Side-chain chemistry at a binding site on a hemerythrin domain protein

A surface rich in charged and polar side chains poses a chemical problem, since a binder must replace the water it displaces with well-placed partners of its own. The site considered here, on a hemerythrin domain-containing protein from Alphaproteobacteria, is of this kind, with mostly polar helices lying beside a more hydrophobic N-terminal loop.

Target sequence: MLGIAEGILQDLHNDHSEVDSLMDRITGSGDGTEREALFEEMKTKLLAHAHAEQEVLYRPLEASRSEASRSFAHEGTNEHQILEKQLQKLSTEGDKTSEQWAAELKVLRELVEHHVKEEESTGFGCARHDFGKDELEAMAQRFQTRKAQLMTRVAA

Starting design, an 82-residue minibinder: QLYFAPGEFTPAELAILEEAEELAEQLEDPEDQRYFIQSVVNDIKLFREDVEDPEEDPEYLAAMRELARELAAYWAELDARR

Predicted structure:
């Protein structure tokens, strides 16, 4: 039997842990310049992650013979759109030390946590069922390549 | 307390879910308990589609038991970070 988080699934989990750590660091910082830098790092990583997983994982799941896989992927695609809108809102506001901004970050964090927990429970099960070990490893390579391309574009 | 419909599962599958419920009690966050149980339920529902008789397939049942225990360890690691 395959391990529960092989290939791309381990990469997704690692990315989720990194974003969570960045959100903790943003929340713990009182310095506006430091917050801006941490937020930009988190935004870049989260967008690249979401777009790469959409292309490499969710698109194949949307074509799955399994109704559970298709339903999961459709819901996750909608969640990506909501997350991106909230992220854009946070990005365009000038005072990242305000109470309003902190409340908006809390909403983003709740959206990300919900998405991550559904993905790491239902989504990983769908992927384990739909894809073999070699496929999950090949998807990991495509995910990392695509993510790197997207991070270069966003950082520029 | 955790939601699943017992009539949807064979007696052998229910035994696996009962073990999973015992393992879930070791998690501190109720939300992690729920997601762990959901993971086991979802995997059983997906993988039983690949077998003719889920009650009488020892490889399937052994695989689901192993998966439930691995999922318990995985969610325990996540739970400990909270």
């Amino acid at each position: 039997m395959l391990g529960i988080a092989e290939g791309i699934l381990q990469d997704l989990h690692n990315d989720h842990s990194e974003v969570d750590s960045l959100m903790d660091r943003i929340t713990g910082s009182g310095d506006g310049t430091e917050r801006e830098a941490l937020f930009e790092e988190m935004k870049t990583k989260l967008l690249a992650h979401a777009h790469a997983e959409q292309e490499v994982l969710y698109r194949p799941l949307e074509a799955s013979r399994s109704e559970a896989s298709r339903s999961f992927a459709h819901e996750g695609t909608n969640e990506h759109q909501i997350l991106e809108k909230q992220l854009q809102k946070l990005s365009t506001e000038g005072d990242k030390t305000s109470e309003q901004w902190a409340a908006e970050l809390k909403v983003l964090r709740e959206l990300v946590e919900h998405h991550v927990k559904e993905e790491e429970s239902t989504g990983f099960g769908c992927a384990r069922h739909d894809f073999g070990k070699d496929e999950l490893e090949a998807m990991a390579q495509r995910f990392q390549t695509r993510k790197a391309q997207l991070m270069t574009r966003v950082a520029a | 307390q955790l939601y699943f419909a017992p009539g949807e599962f064979t007696p052998a599958e229910l035994a696996i879910l009962e073990e999973a419920e015992e393992l879930a009690e070791q998690l501190e966050d109720p939300e992690d308990q729920r997601y762990f149980i959901q993971s086991v339920v979802n995997d059983i529902k997906l993988f039983r589609e690949d077998v003719e008789d889920p009650e009488e397939d020892p490889e399937y049942l052994a695989a689901m038991r192993e998966l439930a225990r691995e999922l318990a360890a995985y969610w325990a690691e996540l739970d400990a970070r909270r």

The binder's second helix lies along target residues K117 to H129, while its third reaches the target's I4, H13 and S17. All structures and effects are computed, resting on a model's assessment of the interface and not on measurement. Each step applies edits to the best design so far, called the reference. Edited residues belong to the binder, and the residues they contact belong to the target.

The first step is Y74->R, in the third helix, where the tyrosine rests against I4 and H13 and hydrogen-bonds to H13 and E120. The edit is predicted to be deleterious. Arginine keeps H13 and finds Q10 but gives up I4 and E120, which suggests that a flexible cation cannot replace a ring serving both hydrophobic and polar neighbours.

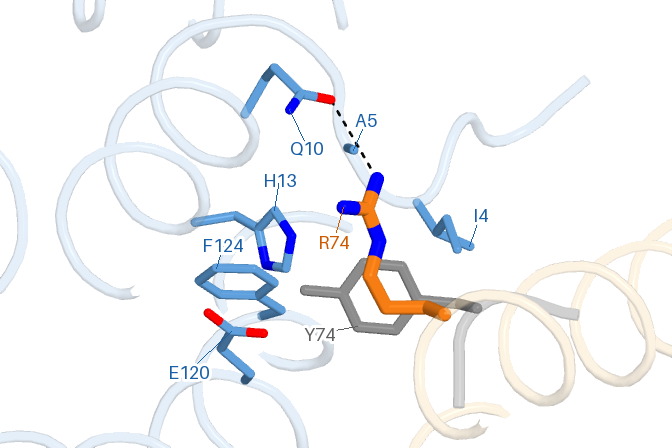
Y74->R near target I4, Q10, H13 and E120, with the old side chain in gray, the new in orange and target residues in blue. The close-ups each come from a single predicted structure, whose polar contacts are dashed; only those that persist from model to model count as bonds in the text.

The second step pairs S39->T with R81->H. The serine, in the second helix, sits against S121, and the arginine, ending the third, hydrogen-bonds to S17. Predicted binding is much weaker. The binder cannot be placed reliably, so neither crowding by threonine's methyl group nor histidine's shorter reach can be established as the cause.

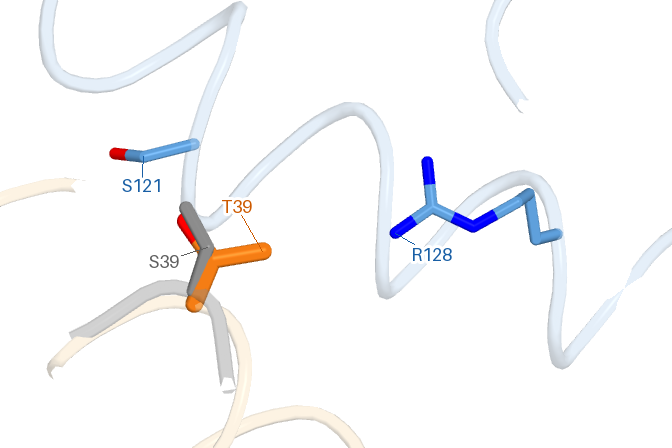
S39->T with target S121 and R128.

Next come Q38->K, at a second-helix position with no consistent partner, and R82->Q, at a terminal arginine close to the like-charged K117. The variant outperforms in silico and becomes the reference. K38 forms a salt bridge with E118, Q82 only grazes K117, and the binder's D32 now pairs with that lysine. Added attraction and relieved repulsion are both plausible, although their shares cannot be separated.

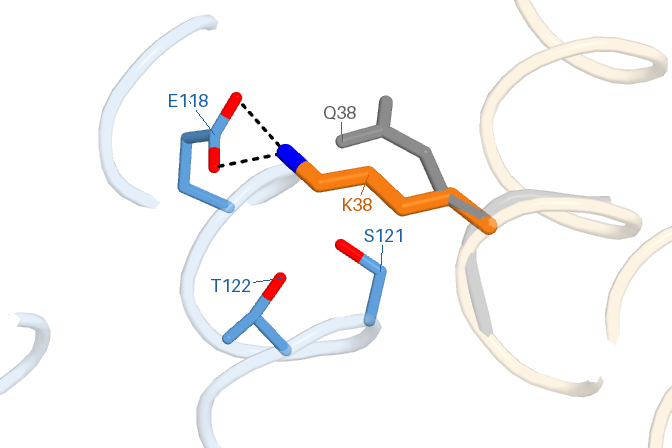
Q38->K with target E118, S121 and T122.

D43->E lengthens a second-helix acid that pairs with R128. The edit is predicted to be neutral and is not kept. Glutamate preserves the salt bridge and adds contact with G125, so the flexible arginine apparently accommodates either length.

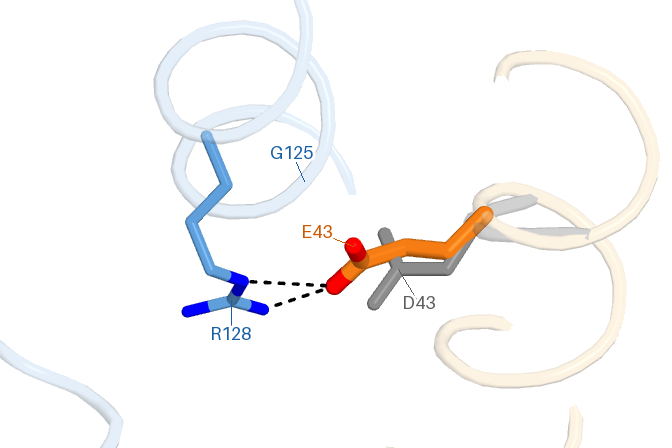
D43->E with target G125 and R128.

The fifth step combines D43->S, at the same partner of R128, with E70->M and L71->I, at third-helix residues lying against I4. The modelled interaction gets weaker. S43 merely brushes G125, while M70 and, faintly, I71 meet R128 instead of I4, and the binder's Y74 picks up F124. Loss of either the salt bridge or the cover on I4 could be responsible.

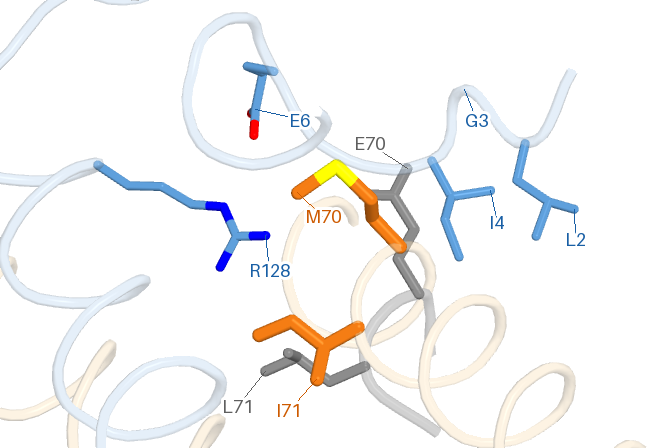
E70->M and L71->I with target L2, G3, I4 and R128.

D32->E, F47->L and L71->M follow. D32 pairs with K117, F47 in the second helix lies against R128 and H129, and L71 covers I4. This design is far inferior by the score. E32 holds no partner, L47 and M71 make only glancing contacts, and the binder's N42 loses its hydrogen bond to T122. Each edit preserves chemical class, so shape and reach probably matter at one or more of these positions.

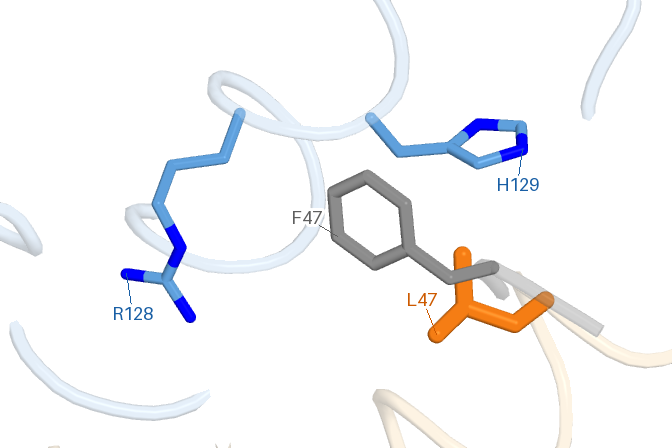
F47->L with target R128 and H129.

The seventh step comprises K38->E, Y74->F and R81->M. K38 pairs with E118, R81 bonds to S17, and Y74 lies among M1, I4, H13 and E120, hydrogen-bonding to H13 and E120. The combination underperforms in silico. F74 stays in place and touches F124 but has no hydroxyl to bond with, E38 finds no partner, and M81 scarcely reaches S17. Any of these polar losses might account for the decline.

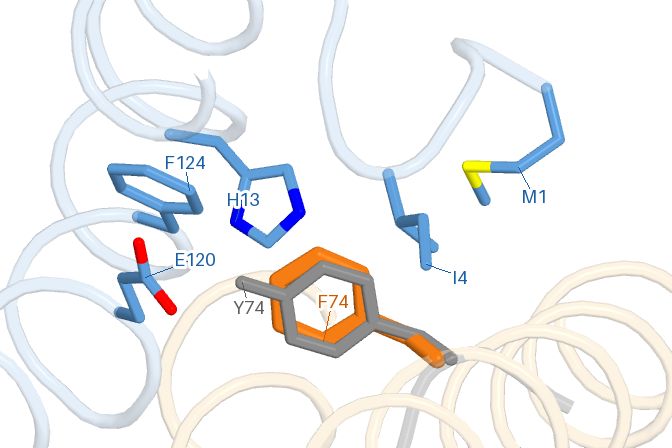
Y74->F with target M1, I4, H13, E120 and F124.

E31->K reverses a second-helix charge paired with K117, and E70->D shortens a side chain touching I4. Predicted binding is essentially unchanged, and the reference stands. K31 disengages from the target while D70 still meets I4. The E31 salt bridge thus seems dispensable, perhaps because the binder's D32 can also serve K117.

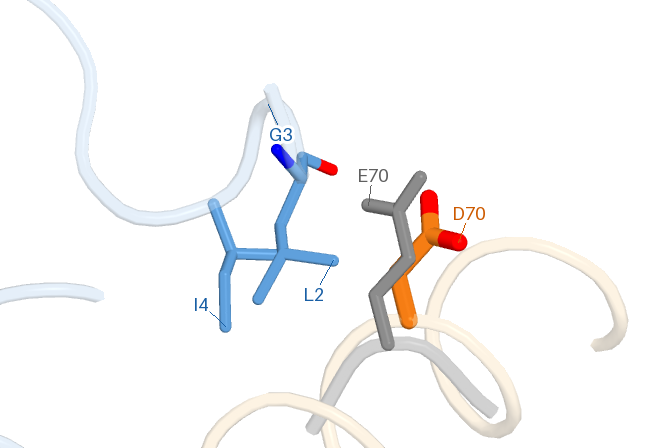
E70->D with target L2, G3 and I4.

E8->D, E28->K and E55->D alter loop residues that make no lasting contact with the target. The set is predicted to be neutral and is dropped. The replacements also stay clear of the interface, consistent with solvent-facing positions that tolerate changes in length or charge.

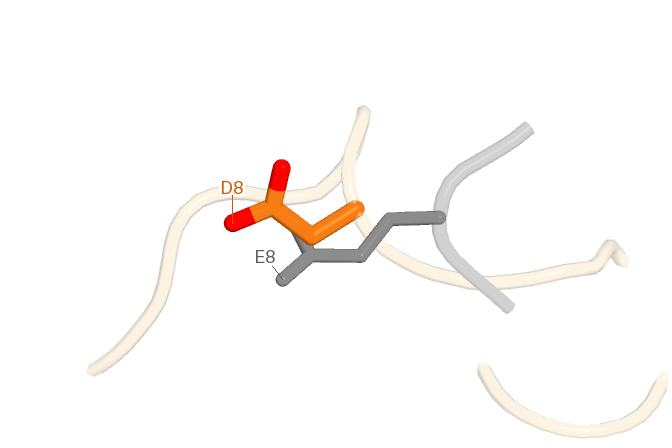
E8->D, with no target residue near enough to be drawn.

In the tenth step, N42->V replaces an amide in the middle of the second helix that hydrogen-bonds to T122. The modelled interaction gets stronger, and the edit enters the reference. Valine sits against T122 without that bond. Threonine offers a methyl group as well as a hydroxyl, and a compact hydrophobe may fit against it while costing less to strip of water than an amide.

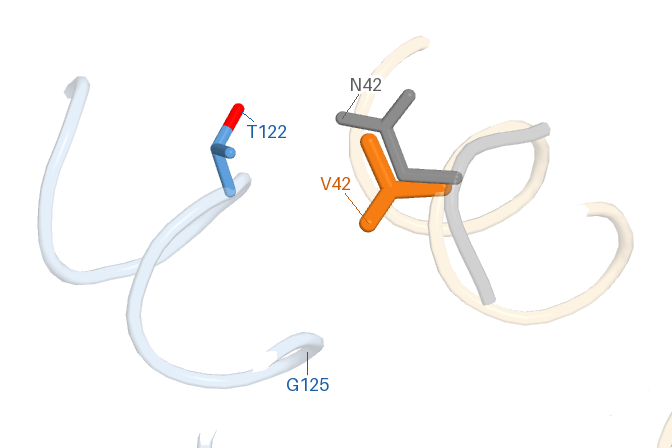
N42->V with target T122 and G125.

Y35->R is then coupled with Q82->Y. Y35, in the second helix, lies across K117 and E118 and hydrogen-bonds to E118, whereas Q82 hardly meets K117. The pair is predicted to be strongly deleterious. R35 turns to a salt bridge with E120, and Y82 skims S17. Despite some new packing elsewhere, the binder loses its contacts from D32 to K117 and from S39 to S121, and the hydrogen bond from Y74 to H13. The interface appears to shift, plausibly for want of the ring at 35.

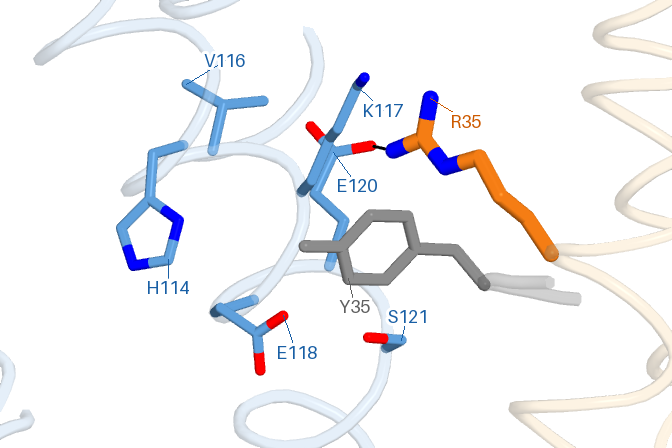
Y35->R with target K117, E118, E120 and S121.

A63->L enlarges a third-helix residue that has no regular contact with the target. The result is level by the score, and alanine stays. Leucine does reach the target's L2, but hydrophobic contact with this possibly mobile terminus seems to add little.

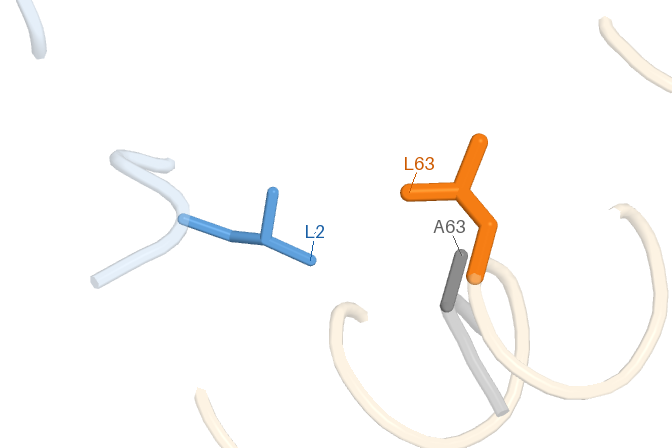
A63->L with target L2.

The thirteenth step makes L2->R in the binder's N-terminal loop and A12->G and A15->E in its first helix, all at positions off the interface. Predicted binding is stronger, and all three edits are carried forward. None of the new residues engages the target, so the contacts do not explain the gain.

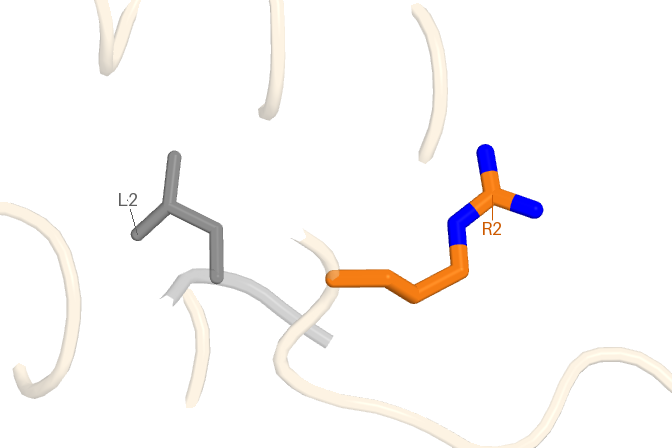
Binder L2->R, with no target residue within drawing range.

Y35->N and F47->N exchange aromatic rings for small amides. Y35 spans K117, E118 and S121, bonding to E118, and F47 lies against R128 and H129. The variant underperforms by a wide margin in silico. Both asparagines make only faint contact, and the binder's Y74 no longer rests against H13. The amides presumably lack the area to cover these residues, though the loss cannot be assigned to either edit.

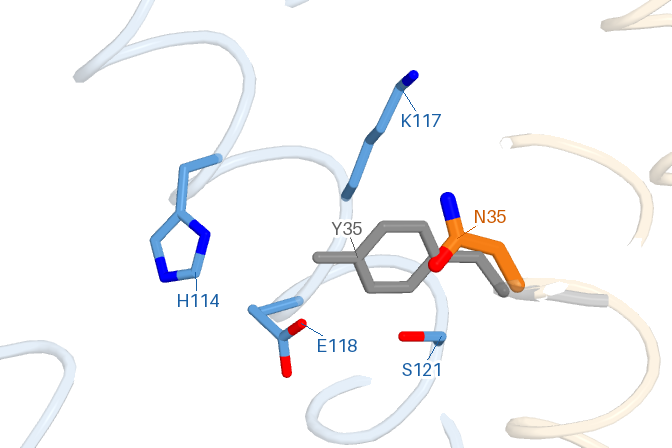
Y35->N with target H114, K117, E118 and S121.

The next step joins Y35->W, at the same tyrosine, with L67->F and L71->I, at third-helix leucines flanking I4. The modelled interaction gets much weaker. W35 still covers K117 and E118 but loses S121 and the hydrogen bond, F67 only grazes I4, and I71 retains it. A larger ring seems no guarantee of a fit, whether the fault lies at 35, at 67 or in the combination.

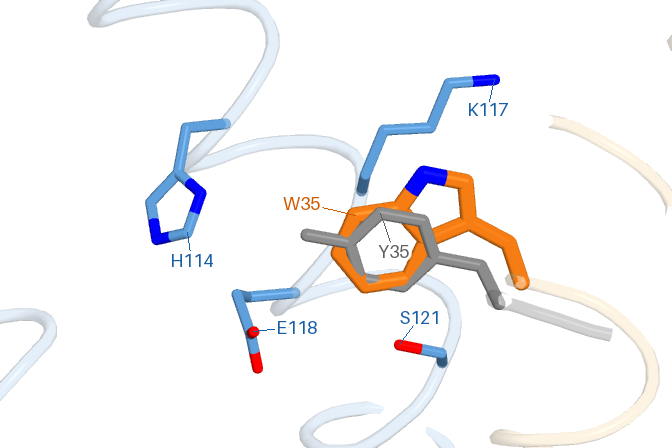
Y35->W with target H114, K117, E118 and S121.

K38->R, S39->H and E70->Y enlarge, respectively, the partner of E118, the serine against S121 and a glutamate now just brushing G3 and I4. Predicted binding is far weaker. R38 keeps its salt bridge and bonds to T122, H39 bonds to R128 and the E120 backbone, and Y70 bonds to the backbone of G3 and I4, yet the binder's L71 leaves I4. The new bonds may come at the price of close fit. Bulk at 39 is a suspect, as with threonine earlier, but neither substitution is tested alone.

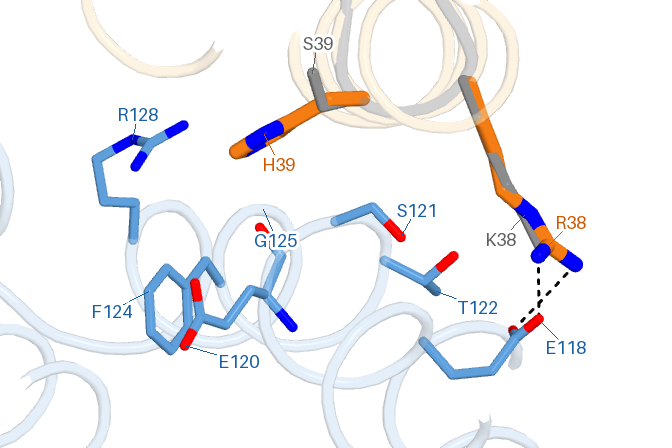
S39->H and K38->R with target E118, E120, S121, T122 and R128.

R48->G removes a second-helix side chain with no persistent target contact. The effect is predicted to be neutral, and the edit is not retained. Glycine makes no contact either, and its usual cost to helix stability is not evident in this comparison.

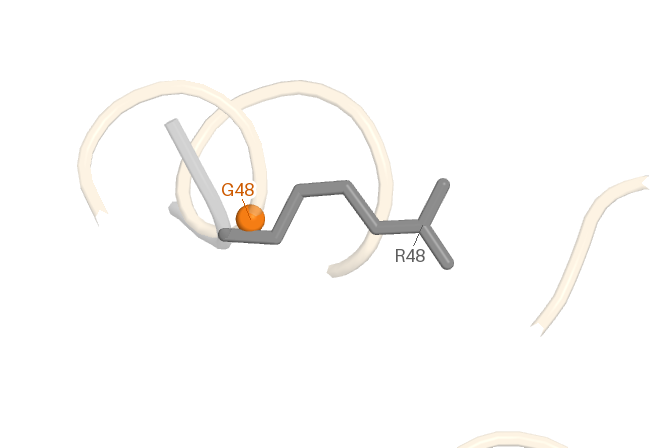
R48->G, with no target residue close enough to show.

Y35->I is combined with D50->R, the former at the tyrosine spanning K117, E118 and S121, the latter at a second-helix aspartate hydrogen-bonded to H129. The design is greatly inferior by the score. I35 touches K117 and E118 without a hydrogen bond, and R50 bonds to the H129 backbone. The binder's V42 leaves G125, its D43 loses R128, and its L71 moves from I4 to S121, while its Y74 gains contact with E120. This suggests a displaced binder, to which either edit might contribute.

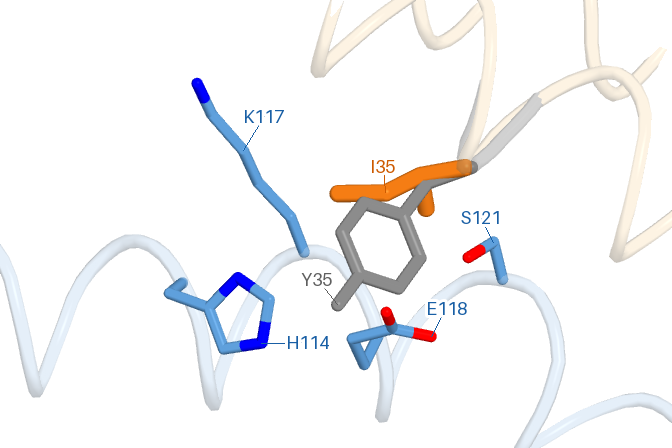
Y35->I with target H114, K117, E118 and S121, the old binder being laid onto the new pose.

The best design overall is that of the thirteenth step, carrying L2->R, A12->G, A15->E, Q38->K, N42->V and R82->Q. Its interface is modelled with confidence, and it far outperforms the start in silico.

Final sequence: QRYFAPGEFTPGELEILEEAEELAEQLEDPEDQRYFIKSVVVDIKLFREDVEDPEEDPEYLAAMRELARELAAYWAELDARQ

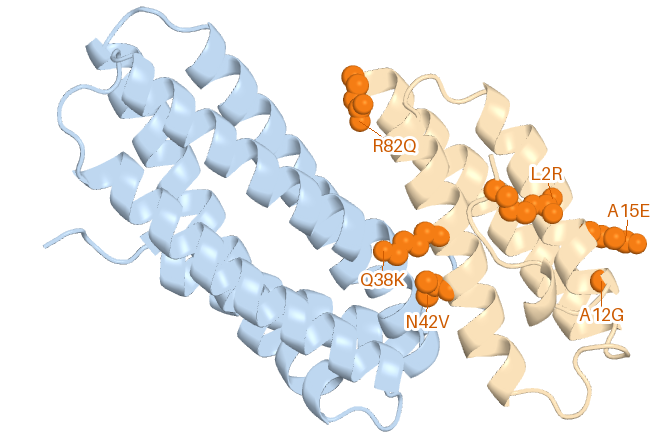
The final complex, with the target in pale blue, the binder in pale orange and side chains that differ from the start as orange spheres.

The predictions favor a second helix that matches the target's charges, with aspartate at binder position 32 for K117, lysine at 38 for E118 and either acid at 43 for R128. Between these, they favor tyrosine at 35, a small serine at 39 against S121 and valine at 42 against T122 and G125, followed by L46, F47 and D50 around the target's H129. On the third helix, they favor leucines at 67 and 71 against I4, tyrosine at 74 linking I4 with H13 and E120, and arginine at 81 for S17. The binder's W75 and L78 cover S121 and H13 but, like L46, are untested.

The changes to avoid, on these predictions, are replacing either interface tyrosine or F47, enlarging position 39, thinning the cover on I4 and leaving a positive charge at 82 beside K117. Most of these cautions rest on grouped edits and are correspondingly tentative. Throughout, additional contacts appear to be worth little if they displace the close packing already in place.